The target is a DUF3211 domain-containing protein from Sulfolobaceae: MMVEEELLKPGEAQLKEMQPYIFDLIDQLNSILVQNEDLLTQNGLARRISVTLSIMTLHRYNPDIFMKEVWDDVLQILEELKKIPQVANQLNDLLADIEKLNELKKQSGI

The starting antibody Fv (chains H: and L:, each numbered sequentially, with target residues left unprefixed) is: VH: EVQLVQSGAEVKKPGESLKISCKGSGYTFSEYTIGWVRQMPGKGLEWMGDIWLRYNVVYYSEKFKVQVTISADKSISTAYLQWSSLKASDTAMYYCARVYGPFSSEFAYWGQGTLVTVSS VL: DIVMTQTPLSLSVTPGQPASISCRSSQSLVDNFGYTSRHWYLQKPGQSPQLLIYETSNRFEGVPDRFSGSGSGTDFTLKISRVEAEDVGVYYCMQHIGLLSTFGQGTKVEIK

In silico complex, binder last:
């Protein structure tokens, strides 16, 4: 019974499934930055979000690296955005992407 | 206090390899970007690339991305710039610099420079 | 690639007089995500560069208040309200956008 190929690819299906949510997450976070740039600058977040978006974009085709190296900063940005009342109402689509990506990360074992 | 101490001057011949170093102290090395900046004799500053230690990624100027390798060893708080095959046109002063904050782009702290001379 | 153009490239100033150095980017700010950082450095003769102004208008620690920065978009300016002998050297602007930094050519400032 040959099963070694399946043992060598844990979580590969989940990693591939992440990619469209990573693309949408980048688009959603960029939209929030553009629509709220002055406010986010006043709160000290605009440059942090811009840098994080650039790094997210660099890794958008590699979900493994994205979830291991970038994900914690994405989550921290989310927590800071929730603290800004004028922005909190804009987060629904972003939160949906994050929830789905957390679910896929858990299933992938990374 | 934040300090960046670079390795000493180098005199090399064309075709030789070289790895110069930049040791950071007085801060948490893995939290901050280190940039490398070239200054050819009598010329201005040129950004070569950044290593973002927080993300384990390197971003290169298009001009330099195939000419040099930027790397780091976090266990000894040291960043590196290296050439596999030096050219006479690589003769320059090379600075490392640390950004002010973890997400900053301004180079707030600078090494003393490493003079690299490549001649036959 | 982005080209940063400094104007002027050389400046000879009578002590106590004002000086102004401008930078212009060749690219629009429509690159990745719209946020652009703009900084100014001084390299005094025989020294490593030092940060003067960061994020357009913020003076770095220990920089005298005779230095000020302004600008937006592709254009930004460094002003010295009253040039002193210790201000001689080469001034560089730098732009950071996307994940890329670009220095201007430098402006040599001398006392006449």
């Amino acid at each position: 019974m040959m099963v070694e190929e399946e043992l060598l690819k844990p979580g590969e299906a989940q990693l591939k499934e992440m990619q469209p949510y990573i693309f949408d997450l980048i688009d959603q976070l960029n939209s929030i930055l553009v629509q709220n740039e002055d406010l986010l600058t006043q709160n000290g977040l605009a440059r942090r979000i811009s840098v994080t978006l650039s790094i997210m974009t660099l890794h958008r085709y590699n979900p493994d690296i994205f979830m291991k190296e970038v994900w914690d900063d994405v989550l921290q940005i989310l927590e800071e955005l929730k603290k800004i009342p004028q922005v909190a109402n804009q987060l629904n689509d972003l939160l949906a992407d994050i929830e789905k990506l957390n679910e896929l990360k858990k299933q992938s074992g990374i | 206090e934040v300090q960046l101490v670079q390795s000493g001057a180098e005199v090399k011949k064309p075709g030789e390899s070289l790895k110069i170093s930049c040791k950071g102290s007085g801060y948490t090395f893995s939290e901050y970007t280190i940039g490398w900046v070239r200054q050819m004799p009598g010329k201005g500053l040129e950004w070569m690339g950044d290593i973002w230690l927080r993300y384990n990624v390197v971003y290169y100027s298009e001009k330099f991305k195939v000419q040099v390798t930027i790397s780091a060893d976090k266990s000894i708080s040291t960043a590196y710039l290296q050439w596999s095959s030096l050219k006479a046109s690589d003769t320059a002063m090379y600075y490392c610099a640390r950004v002010y904050g973890p997400f900053s782009s301004e180079f707030a702290y600078w090494g003393q420079g490493t003079l690299v001379t490549v001649s036959s | 690639d982005i080209v940063m153009t400094q104007t002027p490239l050389s400046l000879s100033v009578t002590p106590g007089q004002p000086a102004s150095i401008s930078c212009r980017s060749s690219q629009s700010l429509v690159d990745n995500f719209g946020y652009t950082s703009r900084h100014w450095y001084l390299q005094k003769p025989g020294q490593s560069p030092q940060l003067l102004i960061y994020e357009t208008s913020n003076r770095f620690e220990g920089v005298p208040d005779r230095f000020s920065g302004s600008g937006s978009g592709t254009d930004f300016t460094l002003k010295i309200s009253r040039v002193e002998a210790e201000d001689v050297g080469v001034y560089y602007c730098m732009q950071h956008i996307g994940l890329l930094s670009t220095f201007g050519q430098g402006t040599k400032v001398e006392i006449k």

All structures and binding outcomes here are computed, and none has been checked by experiment.

## Variant 1: H:V58T, H:S104G

H:Ser104 in CDR-H3 hydrogen bonds to Arg47, while H:Val58 in CDR-H2 has no stable target contact. On a quick pass, the pair seems to help predicted binding.

H:Gly104 only grazes Arg47, so that hydrogen bond looks dispensable. Glycine may give the loop useful freedom, but either mutation could be responsible. This becomes the parent.

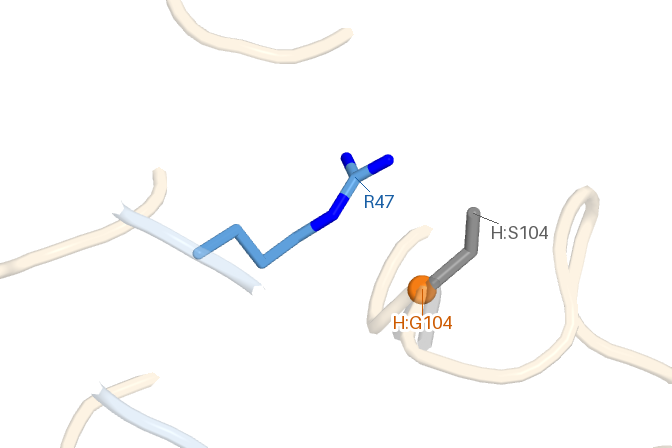
H:S104G beside Arg47, with the old side chain in gray, the new in orange and target residues in blue. Each close-up shows one of several predicted models, with close polar atoms joined by dashes; some don't hold up in repeat predictions, and the text doesn't count them.

## Variant 2: H:V57W, L:F33Y, L:Y35Q

H:Val57 rests against Leu58. In CDR-L1, L:Phe33 covers Asn30, Leu53, Ser54 and Thr57, and L:Tyr35 covers Glu37, Ala46, Arg47 and Ser50. The prediction places this variant far below the parent.

No reliable binding pose emerges, so there are no new contacts to read. Disturbing both CDR-L1 aromatics is one plausible cause.

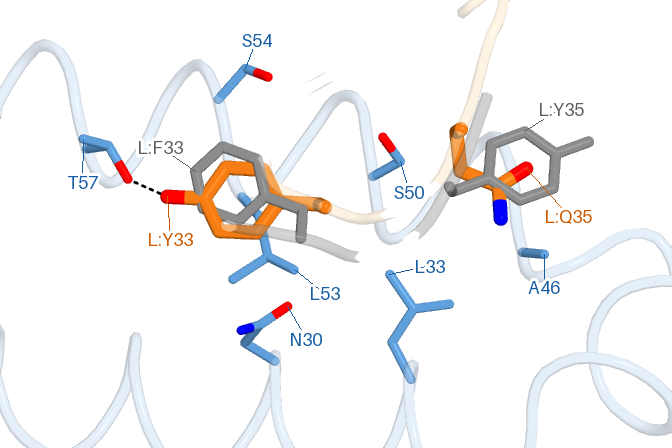
L:F33Y and L:Y35Q, with target residues including Asn30, Ala46, Ser50 and Leu53.

## Variant 3: L:N32K, L:F33Y, L:Y35K

The same two aromatics change along with L:Asn32, which has a backbone hydrogen bond to Asn30. Modelled binding comes out much weaker than for the parent.

The complex is again too uncertain to interpret. Lysine probably substitutes poorly for a ring lying against the positively charged Arg47.

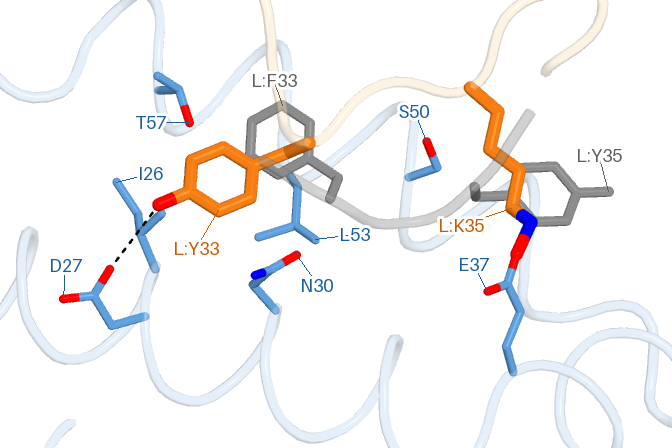
L:F33Y and L:Y35K, with target residues including Ile26, Asn30, Glu37 and Leu53.

## Variant 4: H:G104Y, L:F33Y, L:E55W

H:Gly104 brushes Arg47, L:Glu55 in CDR-L2 forms a salt bridge with it, and L:Phe33 sits on the patch around Leu53. Predicted binding is severely impaired.

The Fv cannot be placed with confidence. Two large rings may crowd Arg47, although L:F33Y, shared by all three unresolved variants, is also a suspect.

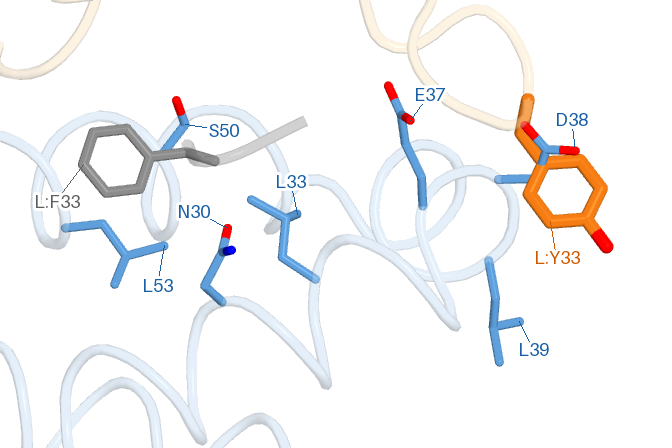
L:F33Y laid onto the parent's pose, near Asn30, Leu33, Ser50 and Leu53.

## Variant 5: H:V99P, L:T36I, L:F60Y

These residues, in CDR-H3, CDR-L1 and CDR-L2 respectively, have no consistent contact with the target. At first look, the trio seems to help predicted binding.

The replacements make no steady contact either, but H:Arg54 and H:Tyr55 now reach Glu69, and H:Val57 meets Ile55. An indirect effect on loop shape is plausible. All three mutations carry forward.

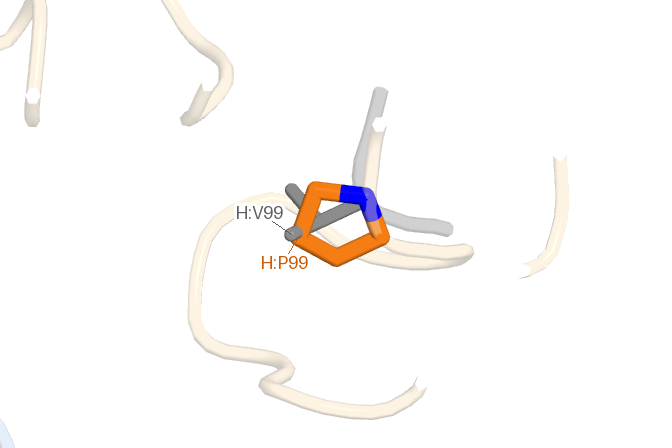
H:V99P, with no target residue close enough to draw.

## Variant 6: H:R54V, L:F33Q, L:Y35E

H:Arg54 touches Glu69 and pairs with Asp73. The CDR-L1 aromatics occupy their usual patches, with L:Phe33 also on Ile26. The calculation puts this variant far below the parent.

H:Val54 and L:Gln33 both lose hold of the target, and L:Glu35 sits near the like-charged Glu37. Lost packing, a lost salt bridge and repulsion could all contribute.

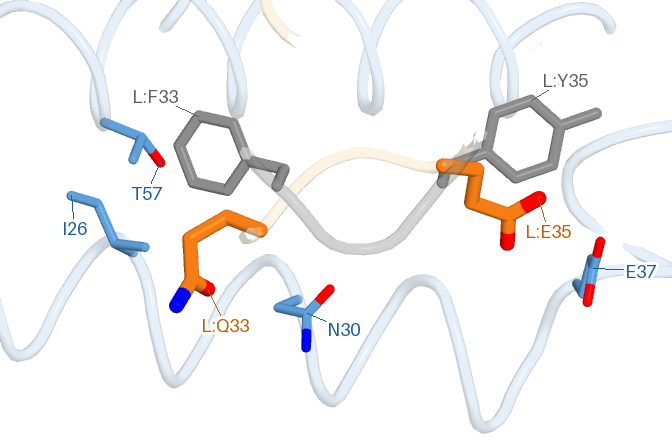
L:Y35E and L:F33Q with Ile26, Asn30, Glu37 and Thr57, the parent laid onto the new pose.

## Variant 7: L:F33W, L:Y35F

L:Phe33 spans Ile26, Asn30, Leu53, Ser54 and Thr57, and L:Tyr35 lies by Glu37 and Arg47. With these aromatic swaps, computed binding comes out much weaker.

L:Trp33 hydrogen bonds to Thr57 but leaves Leu53 and Ser54. L:Phe35 keeps the tyrosine's packing and adds the target's Leu33. Aromatic character alone seems insufficient: the larger indole, the missing hydroxyl or both may be costly.

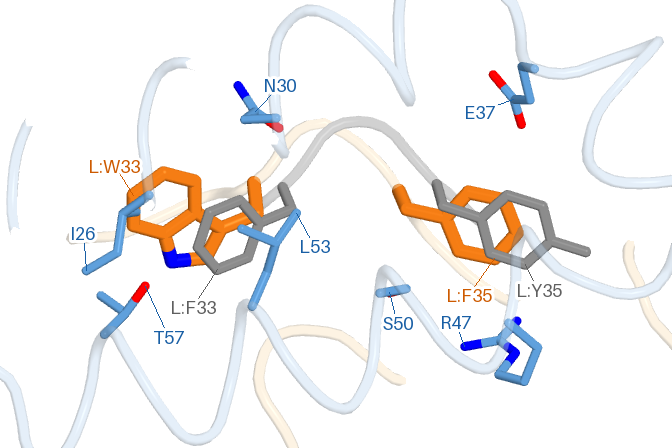
L:F33W and L:Y35F, with target residues including Ile26, Glu37, Arg47 and Thr57.

## Variant 8: L:H96A

L:His96 in CDR-L3 makes no lasting contact with the target. Under this mutation, predicted binding is improved.

L:Ala96 only skims Arg47, but L:Gly98 gains a backbone hydrogen bond to that arginine and L:Tyr35 reaches Thr41. The L:Glu55 salt bridge disappears, as does the contact between H:Phe103 and Val51. The smaller side chain probably lets Arg47 settle against CDR-L3. This is the new parent.

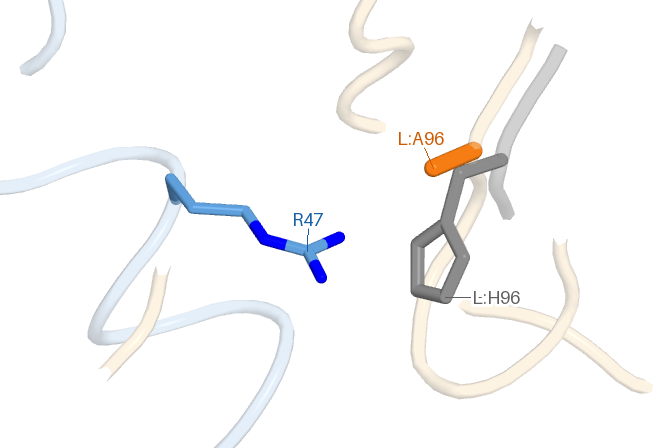
L:H96A beside Arg47.

## Variant 9: H:R54H, H:N56H, L:A96W

H:Arg54 pairs with Asp73 while sitting near the like-charged Arg48. H:Asn56 lightly touches Glu69, as L:Ala96 does Arg47. A quick pass predicts that the set hurts binding badly.

H:His54 hardly reaches Asp73, H:His56 has no stable partner, and L:Trp96 leans on Val51. Losing the salt bridge and refilling the space near Arg47 are both likely costs.

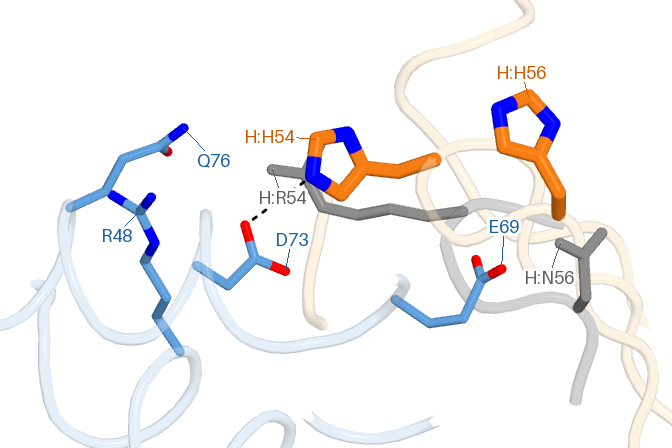
H:R54H and H:N56H with Arg48, Glu69, Asp73 and Gln76.

## Variant 10: H:V57L, H:F103G

H:Val57 contacts Ile55, while H:Phe103 lies against Arg48 and makes a backbone hydrogen bond to Arg47. The model ranks the pair far below the parent.

H:Gly103 keeps the backbone bond but has no ring to offer Arg48, and H:Leu57 merely brushes Ile55 and His59. Poorer packing at both sites probably explains the drop.

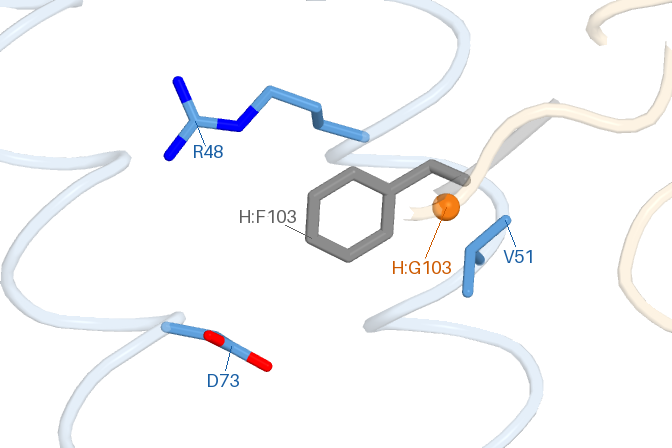
H:F103G with Arg48, Val51 and Asp73.

## Variant 11: H:W52Y

H:Trp52 in CDR-H2 sits against Val51. With tyrosine here, predicted binding comes out weaker than for the parent.

H:Tyr52 keeps Val51 and adds a hydrogen bond to Arg47, but H:Tyr55 loses Val70. The broader indole may suit this hydrophobic spot better and help position the loop.

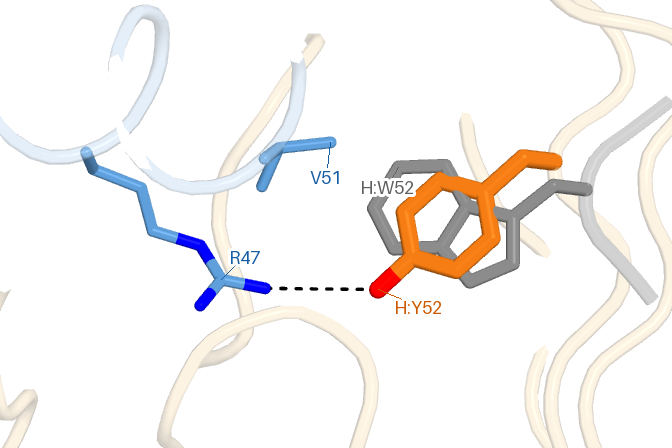
H:W52Y with Arg47 and Val51.

## Variant 12: H:S105Y, L:Y35M

H:Ser105 just reaches Arg47, and L:Tyr35 covers Glu37, Thr41, Ala46 and Arg47. Modelled binding is strongly impaired.

L:Met35 contacts only Ser50, and H:Tyr105 grazes Val51. Arg47 returns to L:Glu55 and loses its bond to L:Gly98. A flexible methionine likely cannot replace the flat ring, though the added bulk in CDR-H3 may matter too.

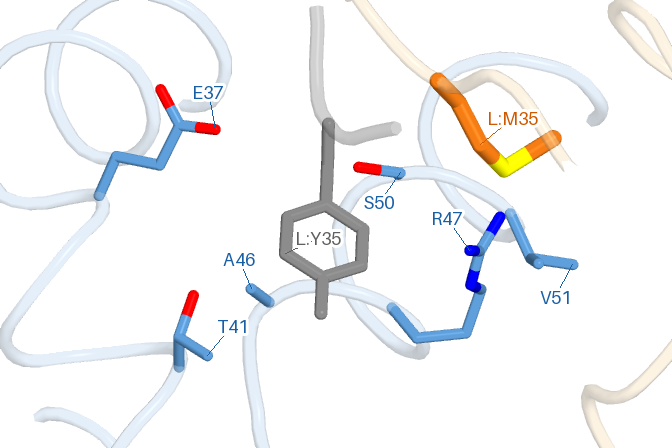
L:Y35M, with target residues including Glu37, Thr41, Arg47 and Ser50.

## Variant 13: H:S105Q

H:Ser105, in marginal contact with Arg47, now changes alone. On a quick look, glutamine seems to hurt predicted binding.

H:Gln105 hydrogen bonds to Arg47, while H:Tyr55 comes off Val70. As in variant 11, the extra bond may not repay the packing lost elsewhere.

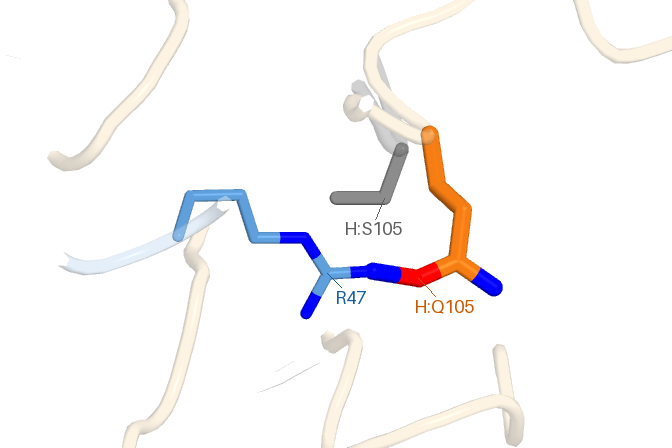
H:S105Q beside Arg47.

## Variant 14: H:W52Y, H:F103Y, L:S37D

H:Trp52 contacts Val51, H:Phe103 engages Arg47 and Arg48, and L:Ser37 lies at the edge of Arg47. The prediction places the combination below the parent.

Both tyrosines keep the old contacts, H:Tyr103 adds hydrogen bonds to Arg48 and Asp73, and L:Asp37 forms a salt bridge with Arg47. Stripping water from these polar groups may offset their bonds. However, H:W52Y is unfavorable alone, so the other two remain hard to judge.

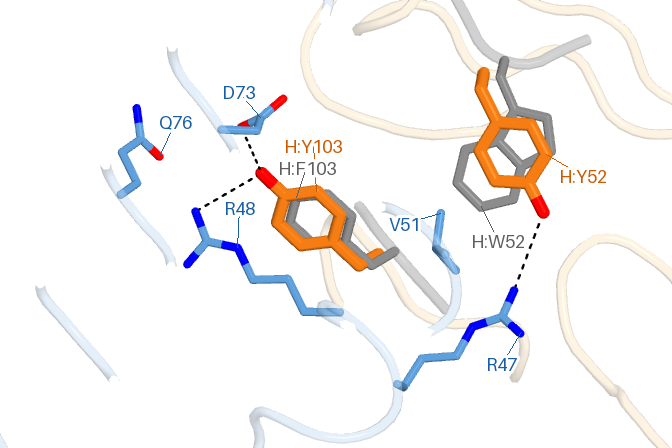
H:F103Y and H:W52Y with Arg47, Arg48, Val51, Asp73 and Gln76.

## Variant 15: L:Y35W

L:Tyr35 lies across Glu37, Thr41, Ala46 and Arg47. With tryptophan, computed binding comes out far weaker.

L:Trp35 retains all those neighbors and adds Ser50, so the contacts do not explain the loss. The site may depend on tyrosine's particular shape or its hydroxyl.

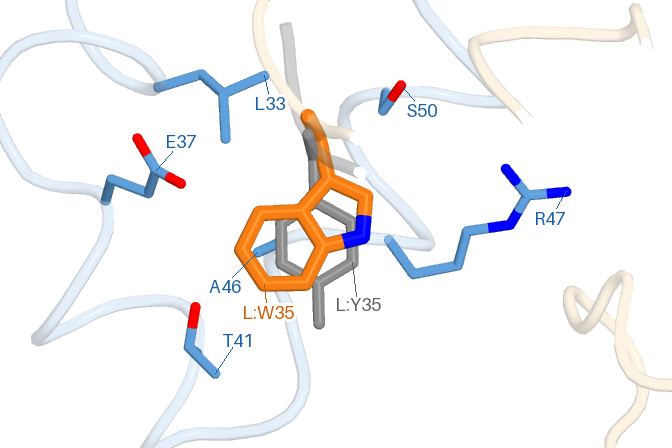
L:Y35W, with target residues including Glu37, Thr41, Ala46, Arg47 and Ser50.

## Variant 16: H:G104S, L:A96H

H:Gly104 and L:Ala96, each in faint contact with Arg47, revert to their starting identities. Predicted binding is greatly impaired.

Arg47 regains a hydrogen bond with H:Ser104 and salt bridges with H:Glu106 and L:Glu55, but loses the L:Gly98 backbone. L:His96 has no stable contact. This suggests that where Arg47 sits matters more than how many polar partners it has.

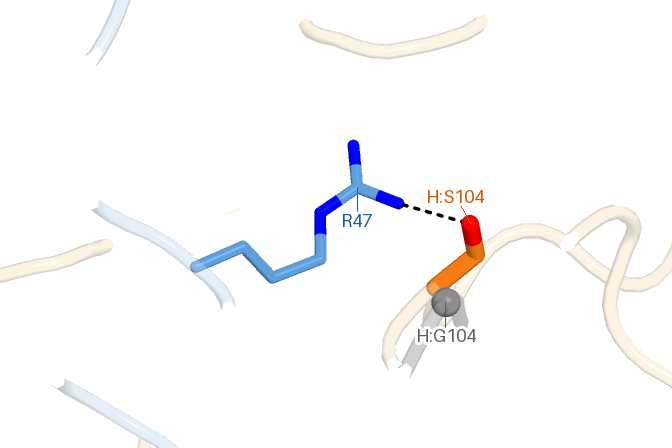
H:G104S beside Arg47.

## Variant 17: H:R54K, H:N56Y

H:Arg54 bridges to Asp73 near Arg48, and H:Asn56 skims Glu69. A quick pass predicts that the pair hurts binding heavily.

H:Lys54 keeps the salt bridge, H:Tyr56 finds no steady partner, and H:Tyr55 loses Val70. Either charge alone cannot replace arginine or the new ring may disturb the loop, and this variant cannot separate the two.

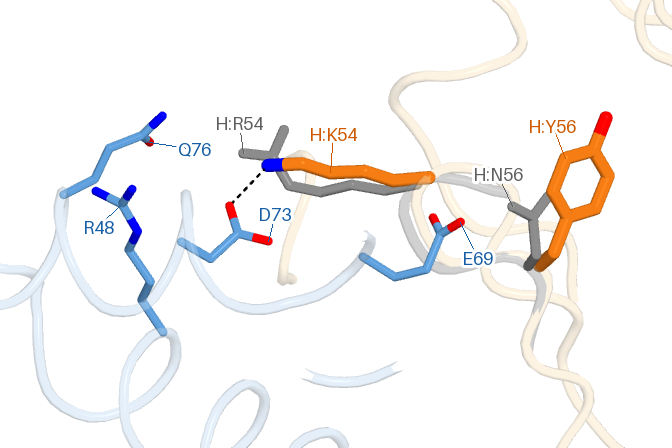
H:R54K and H:N56Y with Arg48, Glu69, Asp73 and Gln76.

## The best design and what the target favors

Variant 8 is the best overall, carrying H:V58T, H:V99P, H:S104G, L:T36I, L:F60Y and L:H96A. Its predicted binding is far better than the start's, with moderate confidence in the interface.

Final sequence: VH: EVQLVQSGAEVKKPGESLKISCKGSGYTFSEYTIGWVRQMPGKGLEWMGDIWLRYNVTYYSEKFKVQVTISADKSISTAYLQWSSLKASDTAMYYCARPYGPFGSEFAYWGQGTLVTVSS VL: DIVMTQTPLSLSVTPGQPASISCRSSQSLVDNFGYISRHWYLQKPGQSPQLLIYETSNRYEGVPDRFSGSGSGTDFTLKISRVEAEDVGVYYCMQAIGLLSTFGQGTKVEIK

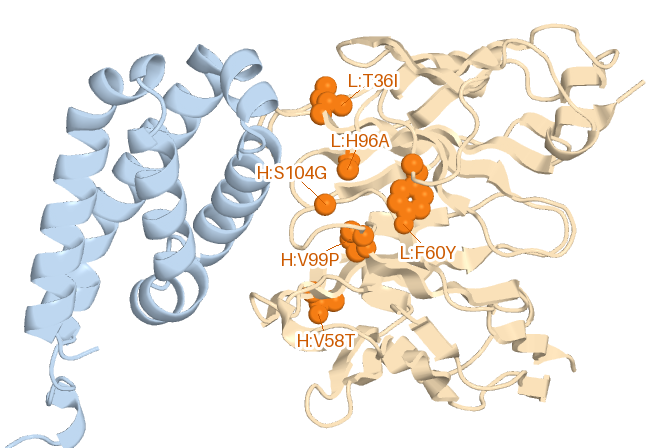
The final complex, with the target in pale blue, the binder in pale orange and side chains that differ from the start as orange spheres.

On the light chain, the predictions favor phenylalanine at L:33 for the patch around Ile26 and Leu53, and tyrosine at L:35 between Glu37 and Arg47. Every variant altering either fares much worse, though only L:35 is changed alone. L:Leu99 adds aliphatic packing against Ser54, Ile55 and Leu58.

On the heavy chain, they favor H:Trp52 on Val51, H:Val57 on Ile55 and the H:Phe103 ring on Arg48. Asp73 is met by H:Arg54 and H:Tyr55, which also covers Ile55 and Val70.

Around Arg47, the predictions favor space, with small residues at L:96 and probably H:104, and the L:Gly98 backbone as its partner. They argue against crowding this arginine, adding polar bonds at the expense of packing, and treating the interface aromatics as interchangeable.